The binder, a nanobody, covered a helical patch on its target, a nitroreductase from Mycenaceae, and reached onto the neighboring loops. Nothing here was measured: every structure and outcome is a computed prediction.

Target sequence: MSASYLDAITVRRSNYALTNKSSVSDEKLQNIIKHAVKHCPTPFNSQTSRVILVTGATHIKLWEAVIGALLPMIPEGNTWTHFAGLLDLHKGGYGSVMFFEDQAIVDGIIQKQPFVANQFPDWNKNAAGILHATIWTAFSLEGLAATLQHPPLTAEMIAGLNLGFDVPSTWKSTAILPFGDPAAPPKEKTFSPVEDRFKVAKS

Starting binder: EVQLQASGGGLVQAGGSLRLSCAASRSLSDFVAMGWYRQAPGKQRELVASIVSSLPTLYPDSVKGRFAISRDNAENTVYLQMNSLKPEDTAVYYCNTADKRGEEFWGQGTQVTVSS

A model of the two together, with the target as the first chain:
Amino acid sequence: MSASYLDAITVRRSNYALTNKSSVSDEKLQNIIKHAVKHCPTPFNSQTSRVILVTGATHIKLWEAVIGALLPMIPEGNTWTHFAGLLDLHKGGYGSVMFFEDQAIVDGIIQKQPFVANQFPDWNKNAAGILHATIWTAFSLEGLAATLQHPPLTAEMIAGLNLGFDVPSTWKSTAILPFGDPAAPPKEKTFSPVEDRFKVAKS
Amino acid sequence: EVQLQASGGGLVQAGGSLRLSCAASRSLSDFVAMGWYRQAPGKQRELVASIVSSLPTLYPDSVKGRFAISRDNAENTVYLQMNSLKPEDTAVYYCNTADKRGEEFWGQGTQVTVSS
């Protein structure tokens, strides 16, 4: 019974080779995202996660904004071509899933539950990671290439996207998942010994 | 498995010109980005020109207006045209590329020496 889930996490890979096409309908993309947002676990059932799907011109605007913010920050040395190339690959995708956590809800829970104030932000980040991995895996099962990215995304950058709705300033960006039909398979992956990463302790 | 071969370096007098070539073992359409770098003795490697698929060509101020990056897709070759050369342009010049999987490849360097 768990074998199908374990197969799914095996299939999910970082694949940077995006195209600007999607063999998965916009309706199905939206239904996958809504299902994951509804059912992924959050601490105290706080339901803090917020998600925006952008495609077409809005996806391109997103990555142009990210590129504009990051290019001036690329350090001296030999990494420009690689870094700028990666950003351009993301821009070349079909769309992006933008992930946020609503900090107002997080702050409210900390105020109500002061004994968890030191831990709850970490628990919130753990929950965001569960949602990131869930949507990424579902997209991979549909045959999409995707890669999870963490650029800075300011309120000014979000406002410049002209989304047609207000994005509350309390929504803090946690990741962006650019995606599209693959142009190439992912790179071969190697694994360190699992035995070094997993131990059993008997009673 | 991508091979890049840089050539065209040499000794040139200040004010002169050189054209560097970087021949790729694959079609240039396989790459999202291409660039030229240089490294002078005792200094860090620095970018001198780049082409990224949907971005404008980039040049640092030290070479802007004097250097031009270009490519010939039919010959799978990236060029660096260097004009009005100065002694401070003396360095080993390297080309590199990034493919559509995000992998980066480097050519061997070619020495450019500008005499005063």

Numbering is sequential along each chain, with no antibody scheme. At the start, the target helix from W80 to K91 lay against all three CDRs and the binder's framework residues Y37 and L47. CDR2 also touched target I67, while CDR3 reached target loop residues A17, P185 and K187. All mutations were in the binder, each made on the current lead, the best design at that point.

## Candidate 1: L58K

With L58K, the binder was predicted to rank above the starting design. In CDR2, leucine had rested against target W80. Lysine kept that contact and added a salt bridge to target E76, which also formed a backbone hydrogen bond with binder L47. Lysine's long, charged side chain probably suited both target neighbors, outweighing losses such as binder N96's hold on target T81. This became the current lead.

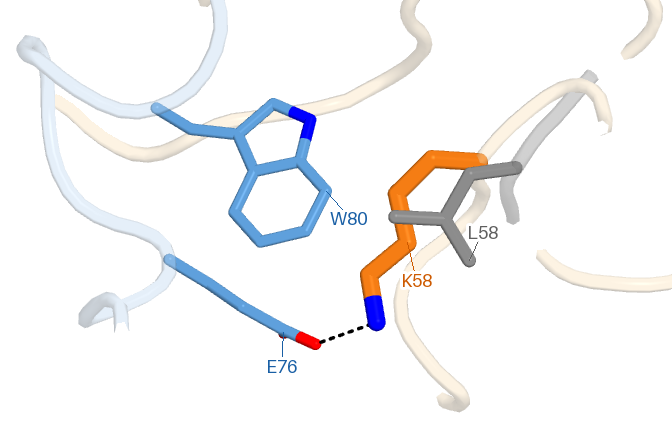
L58K is shown with the old side chain in gray, the new one in orange, and target E76 and W80 in blue. The close-ups each come from a single predicted structure, whose polar contacts are dashed; the text counts only contacts that most of the models share.

## Candidate 2: S54L and R101N

Given S54L and R101N, predicted binding dropped sharply. In CDR2, serine's side-chain hydrogen bonds to target D88 and K91 gave way to leucine packing and backbone bonds. In CDR3, asparagine kept target K187 but traded contact with A184 for a bond to the P185 backbone. Either mutation could have been responsible, and neither was kept.

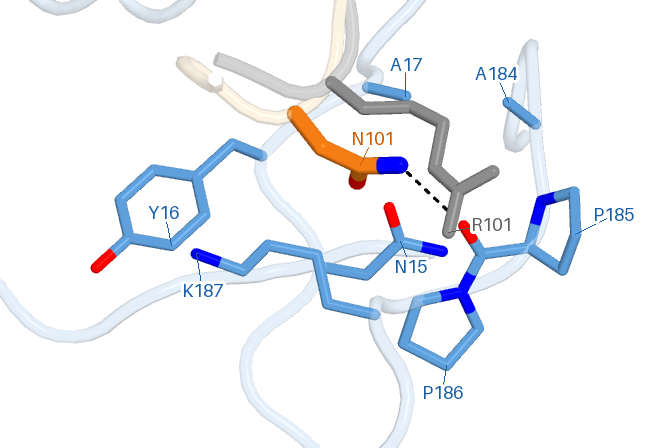
R101N is shown near target A17, A184, P185 and K187.

## Candidate 3: G35E

The prediction for G35E was that binding was far down. This CDR1 glycine had only grazed target T81, and with glutamate the complex could not be modelled reliably. There may have been no room for a charged side chain.

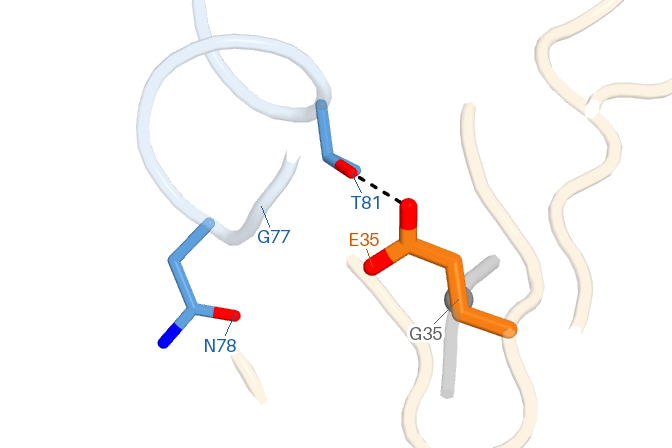
G35E is shown with target G77, N78 and T81.

## Candidate 4: A98L and K100R

Together, A98L and K100R produced tighter predicted binding. In CDR3, alanine had made no consistent contact, whereas leucine lay against target H82, G85 and L86, plausibly filling the space that glycine leaves on a helix. Position 100 exchanged packing on target L89 for a backbone hydrogen bond with A17, and binder G102 lost its bond to target H82. This comparison alone could not divide the credit. Both mutations joined the current lead.

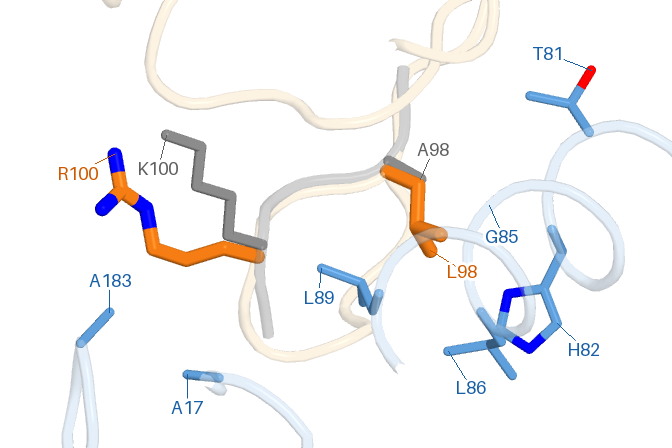
A98L and K100R are shown with target A17, H82, G85, L86 and L89.

## Candidate 5: E103Q

With E103Q, the binder was expected to rank alongside the current lead. Glutamate in CDR3 had brushed target K187, and glutamine made fuller contact to no evident benefit. The negative charge seemed dispensable, but the mutation was not kept.

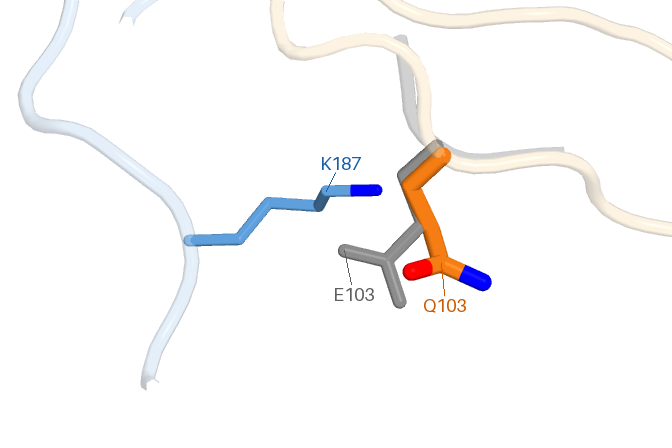
E103Q is shown beside target K187.

## Candidate 6: G35D and E103G

Computed binding fell steeply with G35D and E103G. The original residues had lightly touched target T81 and K187, respectively, and the mutant had no dependable binding pose. An acid at position 35 was a reasonable suspect after G35E, although glycine might also have loosened CDR3.

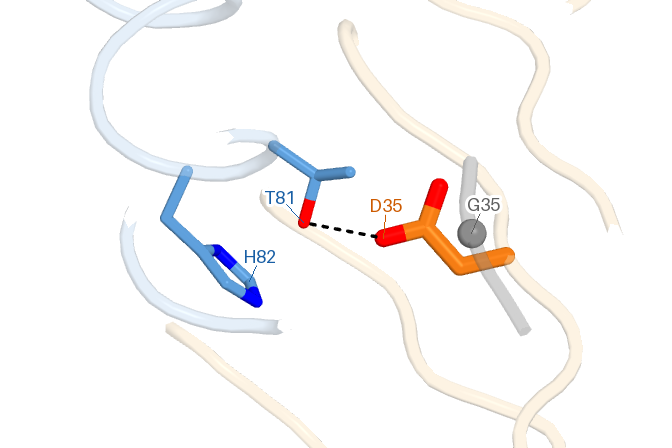
G35D is shown with target T81 and H82.

## Candidate 7: S53A and L55R

For S53A with L55R, the call was a large drop in predicted binding. In CDR2, serine had skimmed target D88, while leucine had packed against I67 and L71. The mutant could not be placed with confidence. Putting a charge against that hydrophobic pair was a plausible cause, though the mutations were not separated.

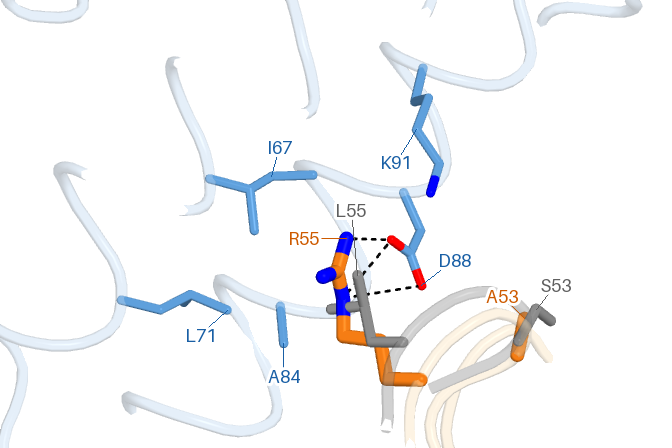
S53A and L55R are shown with target I67, L71 and D88.

## Candidate 8: S54T

S54T left predicted binding essentially unaltered. Threonine preserved the hydrogen bonds to target D88 and K91, adding packing and a backbone bond to D88. Keeping a small hydroxyl-bearing residue appeared to be enough, and the current lead retained serine.

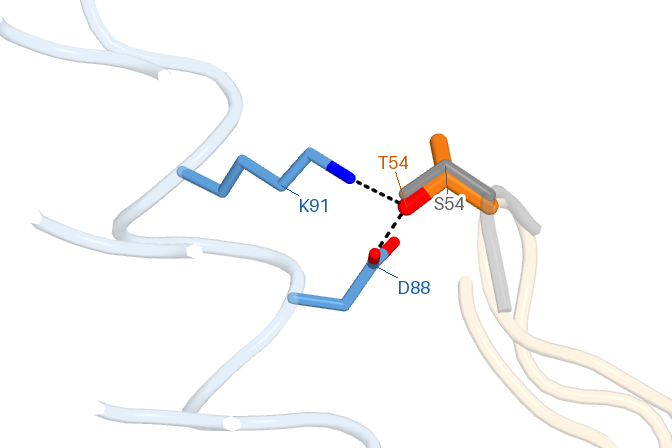
S54T is shown beside target D88 and K91.

## Candidate 9: L98A and E103Q

With L98A and E103Q, the binder was predicted to rank far below the current lead. Alanine gave up the packing on target H82, G85 and L86, while position 103 still only brushed K187. Renewed contacts from binder R100 to target L89 and binder G102 to target H82 did not compensate. Since E103Q alone had been neutral, the loss pointed to the missing leucine.

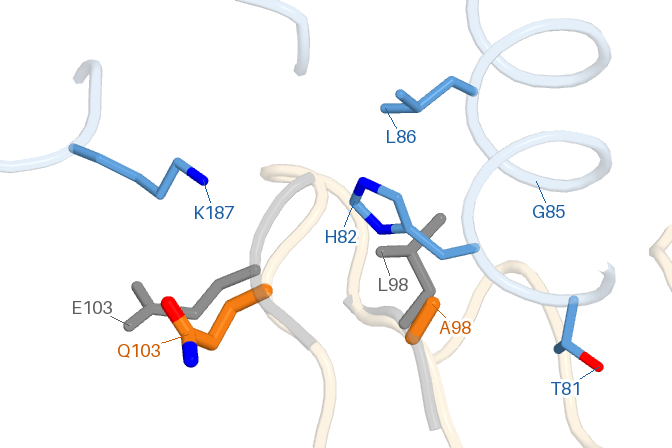
L98A and E103Q are shown with target H82, G85, L86 and K187.

## Candidate 10: A33T

Given A33T, modelled binding dropped heavily. The CDR1 alanine had just reached target T81 and G85. Threonine packed against T81, but binder Y37 lost its packing and backbone bond there, and binder L47 lost its bond to target E76. Despite new contacts elsewhere, the branched side chain seemed to disturb the framework's fit.

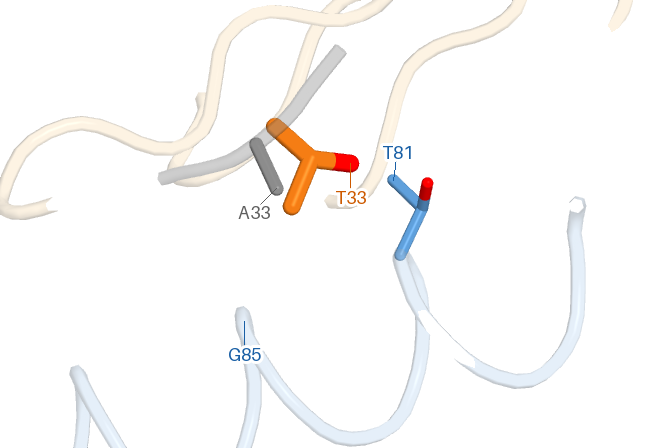
A33T is shown with target T81 and G85.

## Candidate 11: L55G

The prediction for L55G put binding far down. Glycine removed the side chain that had rested on target I67 and L71, and no reliable pose emerged. Lost hydrophobic contact, a floppier CDR2, or both could explain it.

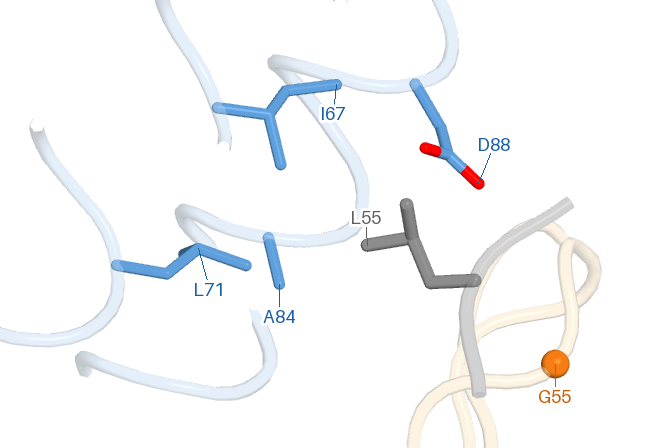
L55G is shown with target I67, L71, A84 and D88.

## Candidate 12: S54D

S54D produced much weaker predicted binding. Serine had hydrogen-bonded to target D88 and K91, whereas the mutant's placement was uncertain. Aspartate's carboxylate cannot donate a hydrogen bond and was probably repelled by D88, even with K91 nearby.

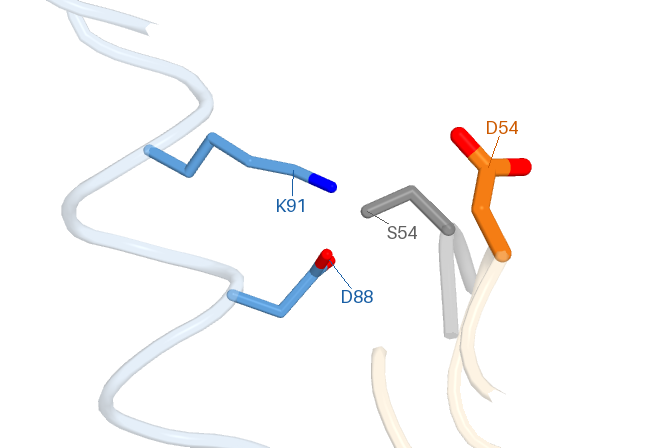
S54D is shown next to target D88 and K91.

## Candidate 13: R100W

With R100W, the binder was expected to rank far below the current lead. Tryptophan leaned on target L89, but the backbone hydrogen bond with target A17 disappeared. Since that bond needs no particular side chain, the bulky ring may have shifted the CDR3 backbone.

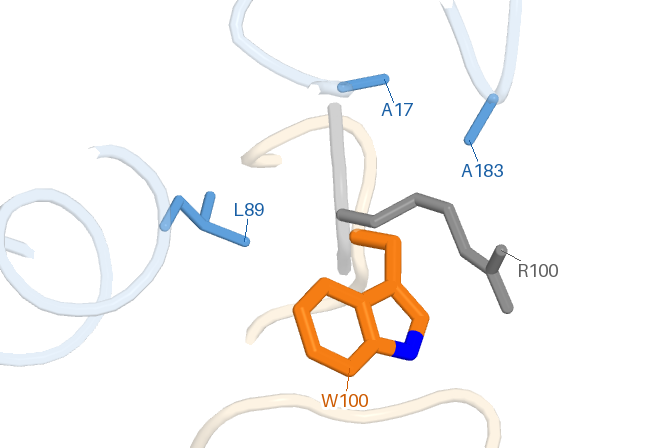
R100W is shown with target A17, L89 and A183.

## Candidate 14: E104D

Predicted binding rose with E104D. Glutamate in CDR3 had made only glancing contact with target N78 and H82. Aspartate packed against H82 and hydrogen-bonded to it, and binder R101 gained contact with target K187. Being one methylene shorter probably placed the same charge better against the histidine. This became the current lead.

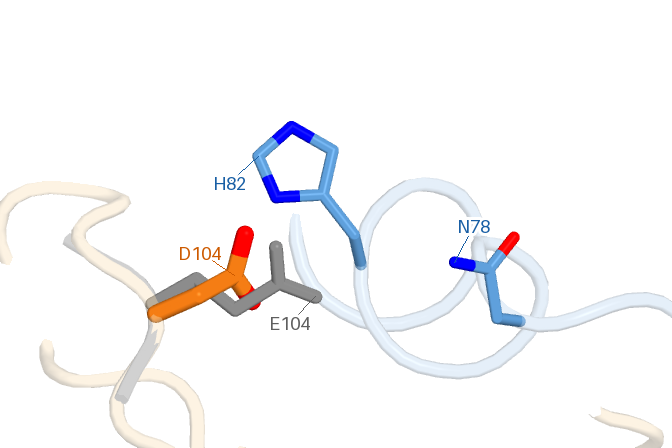
E104D is shown with target N78 and H82.

## Candidate 15: L55F

For L55F, the computed call was that binding was sharply down. Leucine had contacted target I67, while phenylalanine also reached L71, A84 and D88. Binder L98 gained target L86, and binder P60 lost target E76. These contacts did not readily explain the drop, though the ring may have been too bulky.

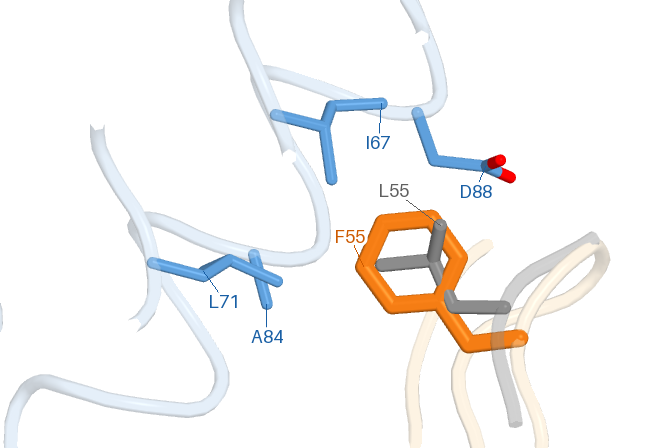
L55F is shown among target I67, L71, A84 and D88.

## Candidate 16: S54F

S54F gave far weaker modelled binding. Phenylalanine lay against target D88 without serine's hydrogen bonds to D88 and K91, and binder P60 lost contact with target E76. A nonpolar ring was presumably a poor partner for two charged residues.

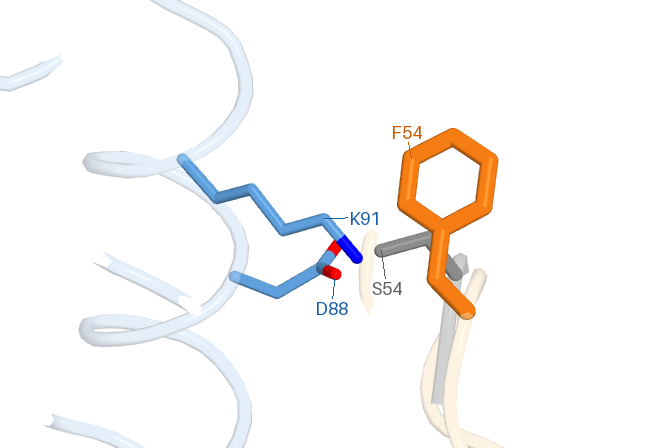
S54F is shown with target D88 and K91.

## Candidate 17: A33F

With A33F, the binder's predicted rank was far below the current lead. Alanine had sat lightly against target T81 and G85, and phenylalanine yielded no trustworthy pose. As with threonine, slight contact apparently had not meant spare room.

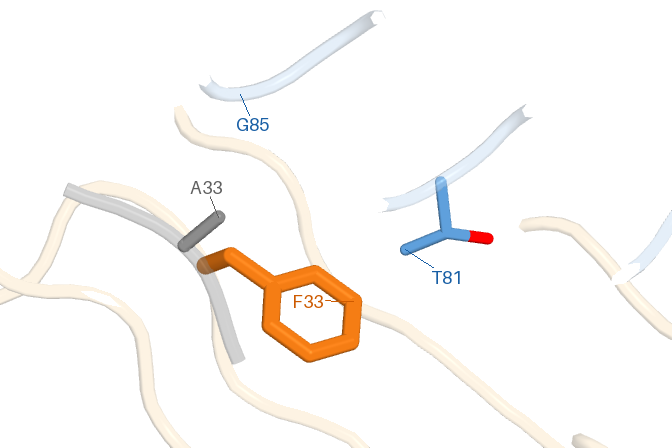
A33F is shown beside target T81 and G85.

## Candidate 18: A33Q

Given A33Q, predicted binding fell a long way. Glutamine packed on target T81 more than alanine had, and binder Y37 gained a bond to the target N78 backbone. However, binder S50 lost its bond to target T81, binder S54 its backbone bond to target D88, and binder P60 its contact with target E76. Extra bulk again seemed to unsettle the surrounding interface.

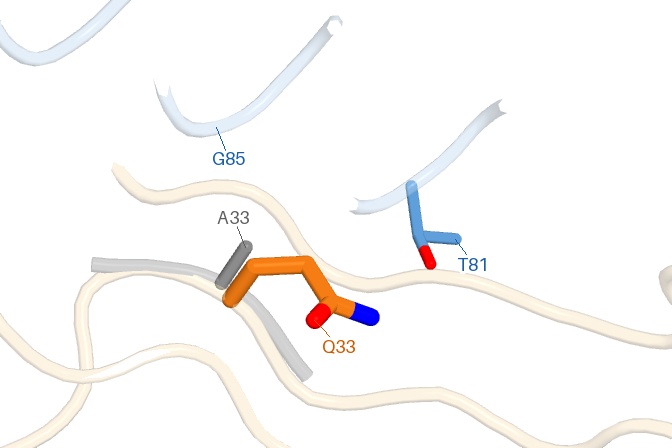
A33Q is shown near target T81 and G85.

## What this target wants from a binder

The best design was candidate 14, carrying L58K, A98L, K100R and E104D. It was predicted to bind far better than the start, with a confidently modelled interface.

Final binder: EVQLQASGGGLVQAGGSLRLSCAASRSLSDFVAMGWYRQAPGKQRELVASIVSSLPTKYPDSVKGRFAISRDNAENTVYLQMNSLKPEDTAVYYCNTLDRRGEDFWGQGTQVTVSS

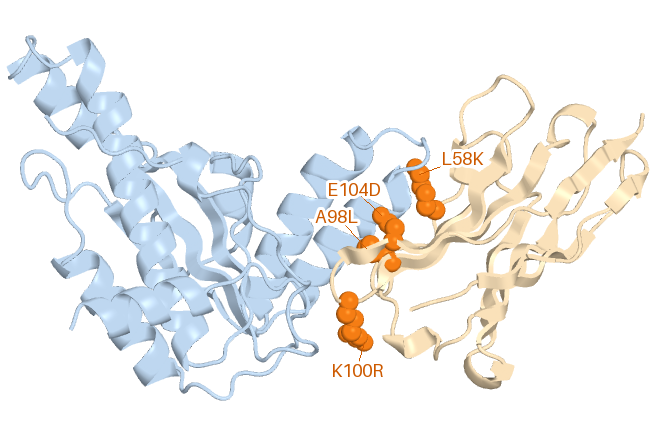
The final complex is shown with the target in pale blue, the binder in pale orange, and L58K, A98L, K100R and E104D as orange spheres.

The predictions favored a close fit along the target helix, with binder Y37 and S50 bonding to target T81, and binder V32, L47 and V52 packing alongside. In CDR2, they favored a small hydroxyl residue at 54 for target D88 and K91, leucine at 55 for target I67, and lysine at 58 for target E76 and W80. In CDR3, they favored leucine at 98 over target H82 and G85, and aspartate at 104 for H82. Arginine at 100 accommodated a backbone bond to target A17, though its advantage over lysine was never isolated.

They disfavored larger replacements for binder A33, acids at 35, acidic or bulky nonpolar residues at 54, glycine, phenylalanine and probably arginine at 55, and tryptophan at 100. Extra contact alone was a poor guide, and seemed to help only where a side chain's size and chemistry matched the surface facing it.